How does a binder grip a surface whose nonpolar groups lie among charged side chains? Covering hydrocarbon is generally favorable, but taking water away from a charge has a cost unless a polar partner replaces it. This site on the heme-degrading monooxygenase HmoA, from Pseudomonadota, poses that problem across a helix and a neighboring strand.

Target sequence: MTEPSDNSRIYRLDKFVVPNPARGEFLARVRETHQLLKELPGFIRDFLMERSHTDDSFILVTLVEWQDEESIRNARAAVMDMHRKTEFDTREILARLGIEADIGNYRIAGD

Starting nanobody (VHH): QLQLVESGGGLVQAGGSLRLSCTASGSTSWMGWFRQGPGKEREFVASIVISNGKTYYADSVKGRFTISRDNAKNTLYLQMNSLKSEDTAVYYCAAVPAGNPYIIKLHWGKGTRVTVSS

A model of the two together, with the target as the first chain:
Amino acid sequence: MTEPSDNSRIYRLDKFVVPNPARGEFLARVRETHQLLKELPGFIRDFLMERSHTDDSFILVTLVEWQDEESIRNARAAVMDMHRKTEFDTREILARLGIEADIGNYRIAGD
Amino acid sequence: QLQLVESGGGLVQAGGSLRLSCTASGSTSWMGWFRQGPGKEREFVASIVISNGKTYYADSVKGRFTISRDNAKNTLYLQMNSLKSEDTAVYYCAAVPAGNPYIIKLHWGKGTRVTVSS
């Protein structure tokens, strides 16, 4: 049960700088997306973490662990399909709410 | 660097109209208008997604303001009709540069003042 992690693991880590007034709408959207992700093949686990930043903002970090690169590619397609069906545009929401984002996929650092 | 130059602000009587313009120096994926009234936080007004032309409006301006874009001129417009005193604000153009889907950071113009008198 406690086998070493496979080096094929991919971690999606997003860092958001969020104005305080945007908290409610933004967190609702993040939680909705993460509910979809939990149902997808290759999902391992997720974390939503936050810290204060300025008097008027906070930082949200989201981390999702995926089994392999194929799994995260399929997850991206599923999220894009959900957004199309609900007429949701992630870039519009971030820009409209004044949220800055830095999005990336990571592997465990090798030797 | 992406530069945004606004124009068109001024003094107008309540019920009147005003058209704001914002010209971008480079390619953008999103453009929009925000405003900050006296003693208030900056708030969203309207936006357009460049790839598909879809527009979005704050509830407070729906039916009165129209956002549009001239792609050939890289210019964003805001037509403001039926102006009210609560529309008095500094209006800021904002944009997200094209080319990097992983970094979302707004670039801002210096703003143009709109004063609506009764």

All structures and outcomes here are computed predictions, with no binding measurements behind them. Residues are numbered sequentially along each chain, not by an antibody scheme. Each design is made from, and compared with, the best so far, called the parent.

## Isoleucine at 102

Binder Y102 rests against target I103, and their backbones are hydrogen bonded. What does Y to I at position 102 do?

The design underperforms in silico, so the parent stays. No reliable binding geometry emerges, and since isoleucine can make the same backbone bond, the contacts leave the loss unexplained.

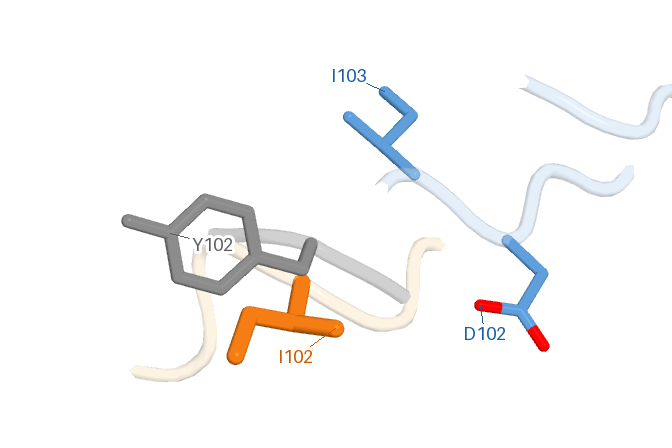
Y to I at position 102 is shown near target D102 and I103, with the old side chain gray, the new one orange and target residues blue. Dashes in these pictures mark polar contacts in a single prediction; some don't hold up in repeat predictions, and the text doesn't count them.

## Aspartate at 30, tyrosine at 96

Binder W30 lies against target E92 and A95, while binder V96 grazes target R91 and A95. How do W to D at position 30 and V to Y at position 96 fare together?

The pair is predicted to destabilize the complex and is dropped. Its placement is uncertain, but aspartate may repel target E92, or tyrosine may crowd the helix.

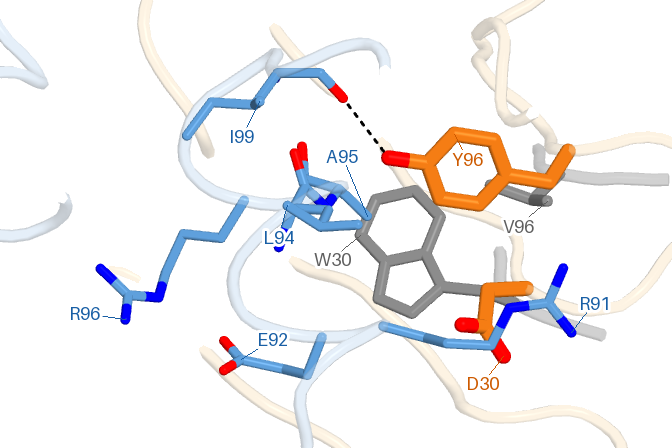
W to D at position 30 and V to Y at position 96 appear with target R91, E92, A95 and R96.

## Threonine at 47

Binder S47 only just reaches target E92. What comes of adding a methyl group, with S to T at position 47?

The mutation is predicted to be deleterious, so serine stays. No dependable model of the complex results, though the position may have little room for a branch.

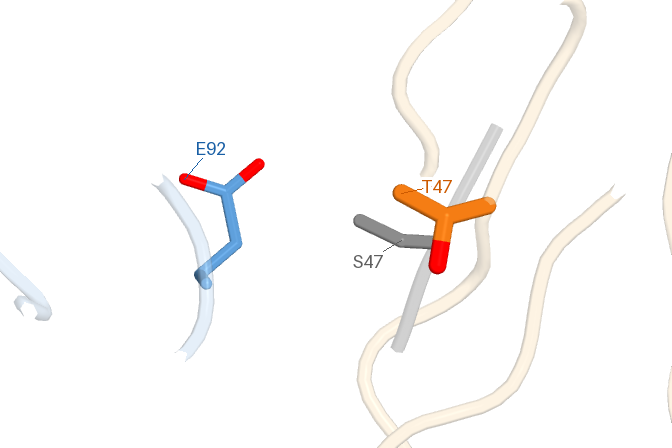
S to T at position 47 is shown beside target E92.

## Glutamine at 29, valine at 102

Binder S29 brushes target R91, and binder Y102 pairs with target I103. What happens with S to Q at position 29 plus Y to V at position 102?

This design is expected to be a weaker binder and is set aside. Its contacts are unresolved and neither mutation is isolated, although the isoleucine result hints that branched hydrocarbons suit position 102 poorly.

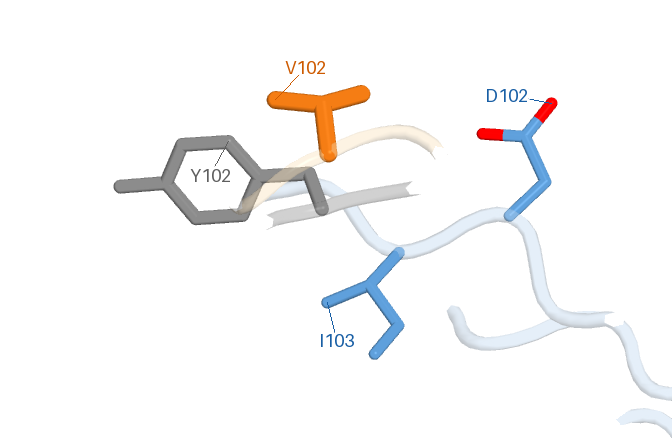
Y to V at position 102 is drawn with target D102 and I103.

## Lysine at 30, arginine at 56

Binder W30 and Y56 both press against target E92, and W30 also covers target A95. How does this acidic spot respond to W to K at position 30 and Y to R at position 56?

The design underperforms in silico, with no trustworthy placement, so both rings remain. Flexible cations may not repay the loss of broad aromatic surfaces, even beside a glutamate.

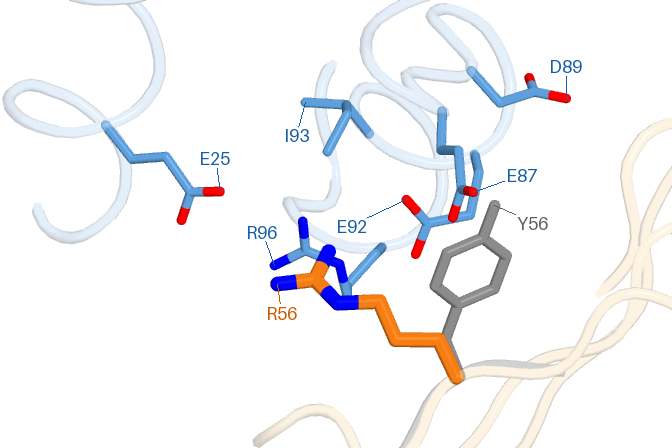
Y to R at position 56 is overlaid on the parent's pose near target E87, D89, E92 and R96.

## Glutamine at 30, arginine at 100

Binder W30 sits on target E92 and A95, whereas binder N100 hardly meets target R91. Where do W to Q at position 30 and N to R at position 100 lead?

They are predicted to be deleterious and are not kept. The new contacts are uncertain; lost ring packing and repulsion from target R91 are both plausible causes.

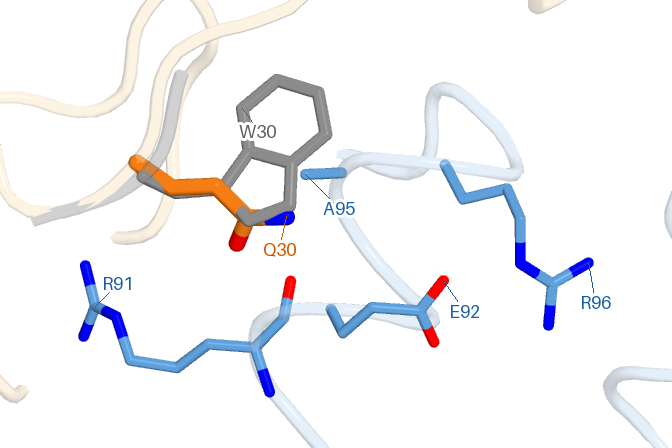
W to Q at position 30 appears beside target R91, E92, A95 and R96.

## Glutamate at 96

Binder V96 lightly contacts target R91 and A95. What does a negative charge do here, through V to E at position 96?

It is predicted to destabilize the complex, so valine stays. No convincing arrangement is found, perhaps because the carboxylate would lose water without lining up with the arginine.

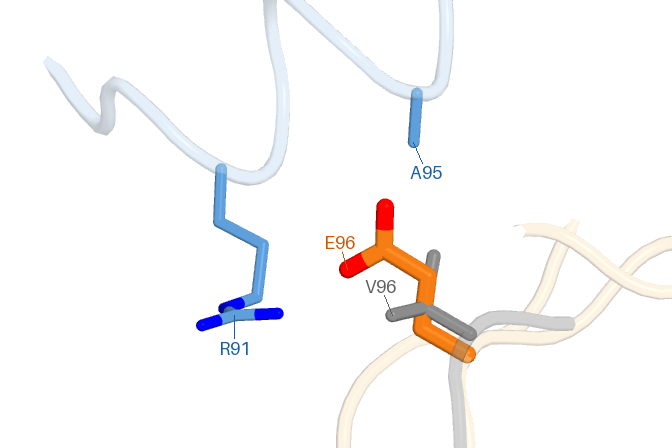
V to E at position 96 is superimposed on the parent's pose with target R91 and A95.

## Lysine at 30, methionine at 106

Binder W30 and L106 both lean on target A95, with W30 also against target E92. How do W to K at position 30 and L to M at position 106 compare with the parent?

A weaker binder is expected, and the parent stands. The geometry is unresolved. Methionine is the milder substitution, so suspicion falls on losing tryptophan, but this design cannot separate the two.

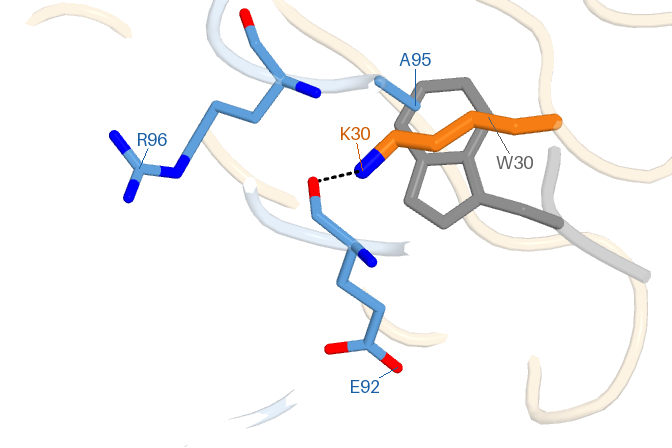
W to K at position 30 is shown with target E92, A95 and R96.

## Histidine at 30, arginine at 104

Binder I104 nestles among target R91, L94 and A101, pairing backbones with A101, while binder W30 covers target E92 and A95. What follows from W to H at position 30 and I to R at position 104?

The design underperforms in silico and is discarded. It has no well-defined placement. Arginine probably fits badly between nonpolar groups and another arginine, and histidine offers less surface than tryptophan.

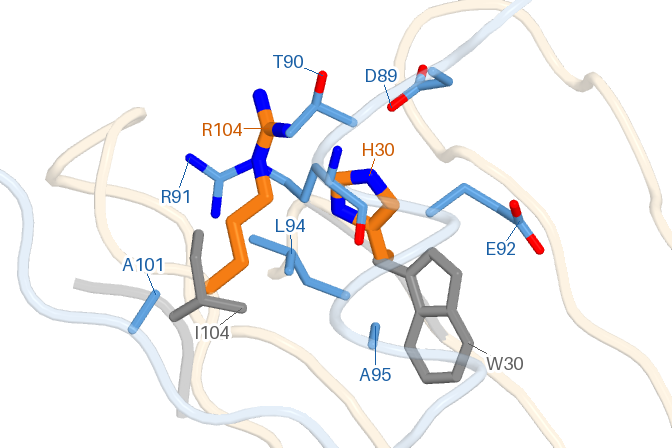
W to H at position 30 and I to R at position 104 are laid onto the parent's pose near target R91, E92, L94, A95 and A101.

## Tyrosine at 47

Binder S47 makes only glancing contact with target E92. What does the longer reach of S to Y at position 47 bring?

The mutation is predicted to be deleterious, and serine again stays. The contacts cannot be assigned, but limited room would account for both this result and threonine's.

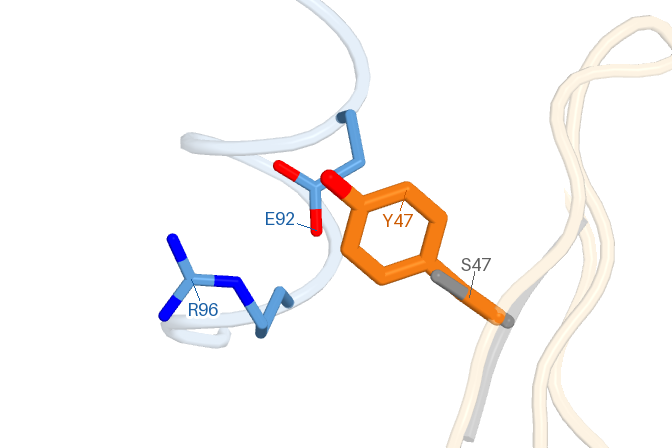
S to Y at position 47 is overlaid on the parent's pose beside target E92 and R96.

## Aspartate at 102

Binder Y102 meets target I103 through packing and backbone pairing. What is the effect of Y to D at position 102?

The design outperforms the parent in silico and replaces it. Binder D102 keeps both interactions, so the ring appears dispensable. A small polar group may suit this spot better than isoleucine or valine, though the unchanged contacts do not explain the gain.

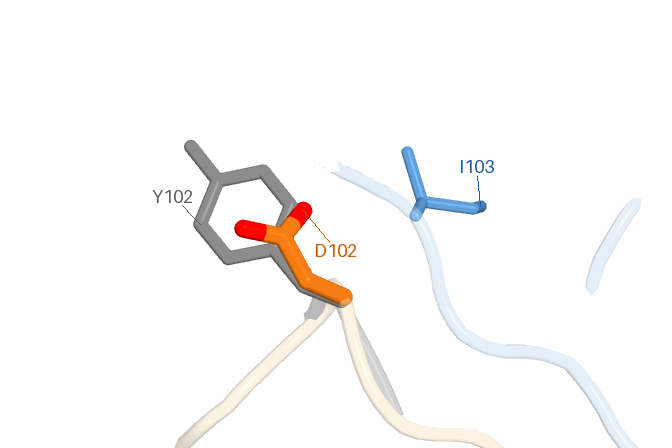
Y to D at position 102 is drawn against target I103.

## Isoleucine at 49

Binder V49 rests on target E92. Does an extra carbon matter, with V to I at position 49?

The mutation is predicted to be about neutral and is not carried forward. Binder I49 only skims target D89, R91 and E92, and binder W30 loses its packing against E92. The added bulk seems to rearrange contacts without improving the fit.

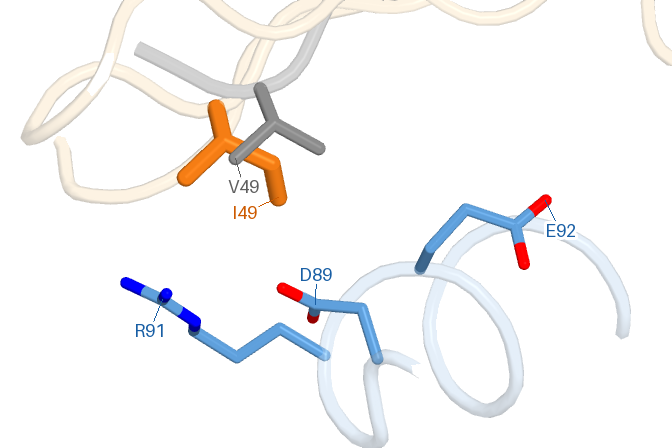
V to I at position 49 appears with target D89, R91 and E92.

## Leucine at 103

Binder I103 lies against target D102 on the strand. What does moving its branch do, through I to L at position 103?

The design performs much like the parent in silico, so isoleucine stays. Leucine keeps the contact with target D102, and binder L106 gains one with target G98, apparently too little to matter.

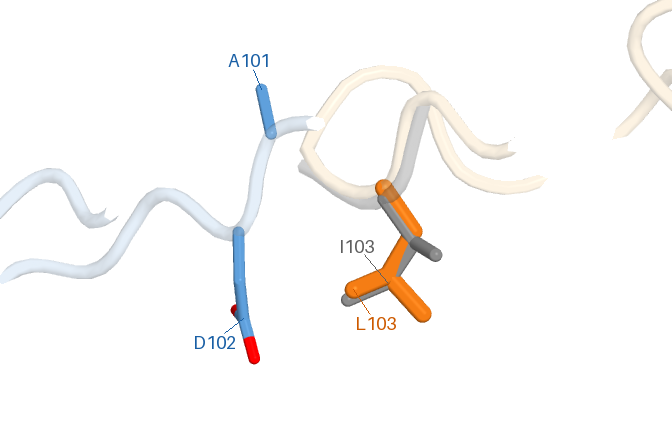
I to L at position 103 is shown near target A101 and D102.

## Aspartate at 29, alanine at 97

Binder S29 grazes target R91, and binder P97 has no lasting target contact. How do S to D at position 29 and P to A at position 97 fare?

They are predicted to stabilize the complex, and this design becomes the parent. Binder D29 forms a salt bridge with target R91, which binder A97 lightly touches. Binder L106 adds packing against target G98 and a backbone hydrogen bond to target E100. The charge pair is a likely contributor, but removing proline may also let the loop settle, so neither mutation can take sole credit.

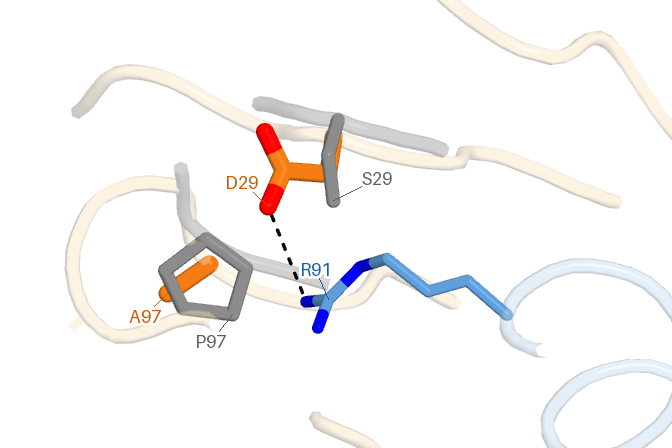
S to D at position 29 and P to A at position 97 are drawn with target R91.

## Leucine at 103, valine at 104

Binder I103 touches target D102, while binder I104 sits among target R91, L94 and A101. What results from I to L at position 103 together with I to V at position 104?

This design is expected to be a stronger binder and becomes the parent. Binder V104 retains those contacts and the backbone pairing with target A101. Binder L103 still meets target D102 and adds a backbone hydrogen bond to target R91. Leucine alone is about neutral in the earlier parent, so the gain may come from the smaller valine, the combination, or leucine's changed surroundings.

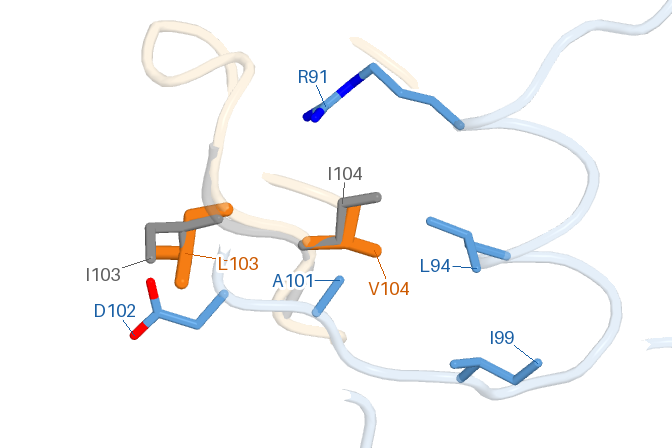
I to L at position 103 and I to V at position 104 appear with target R91, L94, A101 and D102.

## Valine at 30, histidine at 47

Binder W30 covers target E92 and A95, and binder S47 scarcely reaches that glutamate. What happens with W to V at position 30 and S to H at position 47?

The pair is predicted to be strongly deleterious, and the parent stays. Binder H47 hydrogen bonds to target E92 and lies against both it and target R96, but binder V30 keeps only target A95. Target R91 loses its hydrogen bond with binder L103 and its packing with binder V104. Shifting bulk from position 30 to 47 may unseat the loop, outweighing histidine's new contacts.

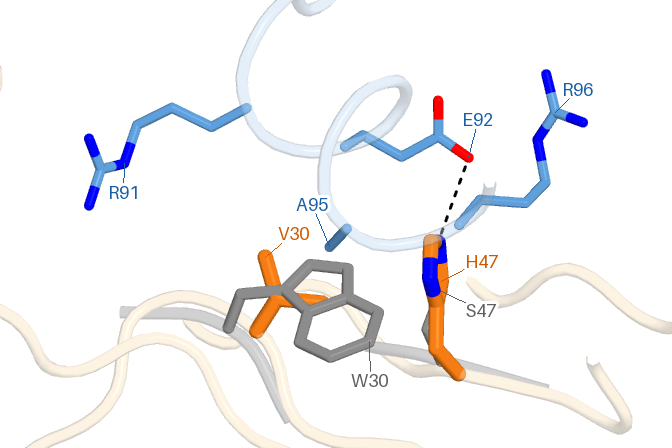
W to V at position 30 and S to H at position 47 are shown with target R91, E92, A95 and R96.

## What the target wants

The best design overall has this sequence: QLQLVESGGGLVQAGGSLRLSCTASGSTDWMGWFRQGPGKEREFVASIVISNGKTYYADSVKGRFTISRDNAKNTLYLQMNSLKSEDTAVYYCAAVAAGNPDLVKLHWGKGTRVTVSS

It carries D29, A97, D102, L103 and V104, and far outperforms the start in silico, although its interface is modelled with only moderate confidence.

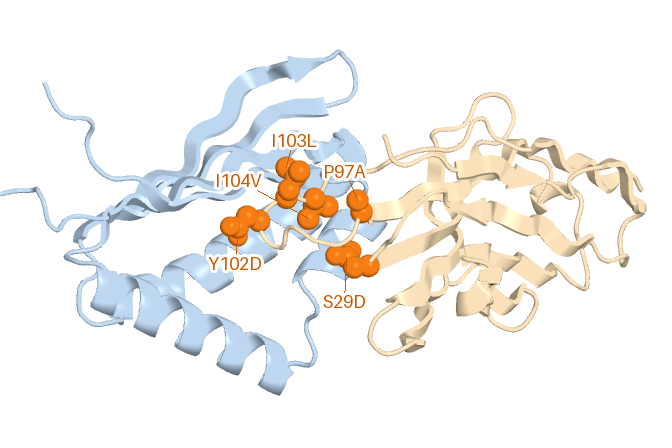
The whole final complex shows the target in pale blue and the binder in pale orange, with side chains that differ from the start as orange spheres.

Along the target helix, the predictions favor broad packing surfaces: binder W30 over target E92 and A95, binder V49 and Y56 against target E92, and binder F34 and F44 against target R96. They also favor meeting target R91 with an acidic side chain at binder position 29 and backbone hydrogen bonds involving binder P101 and L103.

Along the strand, the favored loop pairs backbones, binder D102 with target I103 and binder V104 with target A101. Aspartate is the best residue tried at 102, a compact hydrophobe suits 104 beside target L94, and leucine at 106 covers target A95 and G98.

The predictions discourage enlarging binder S47, putting a branched hydrocarbon at 102, or placing glutamate at 96. Every design that replaces binder W30 also underperforms, though always alongside another mutation. A nearby opposite charge is not enough by itself: the favored designs add polar contacts while preserving the packing and backbone pairing around them.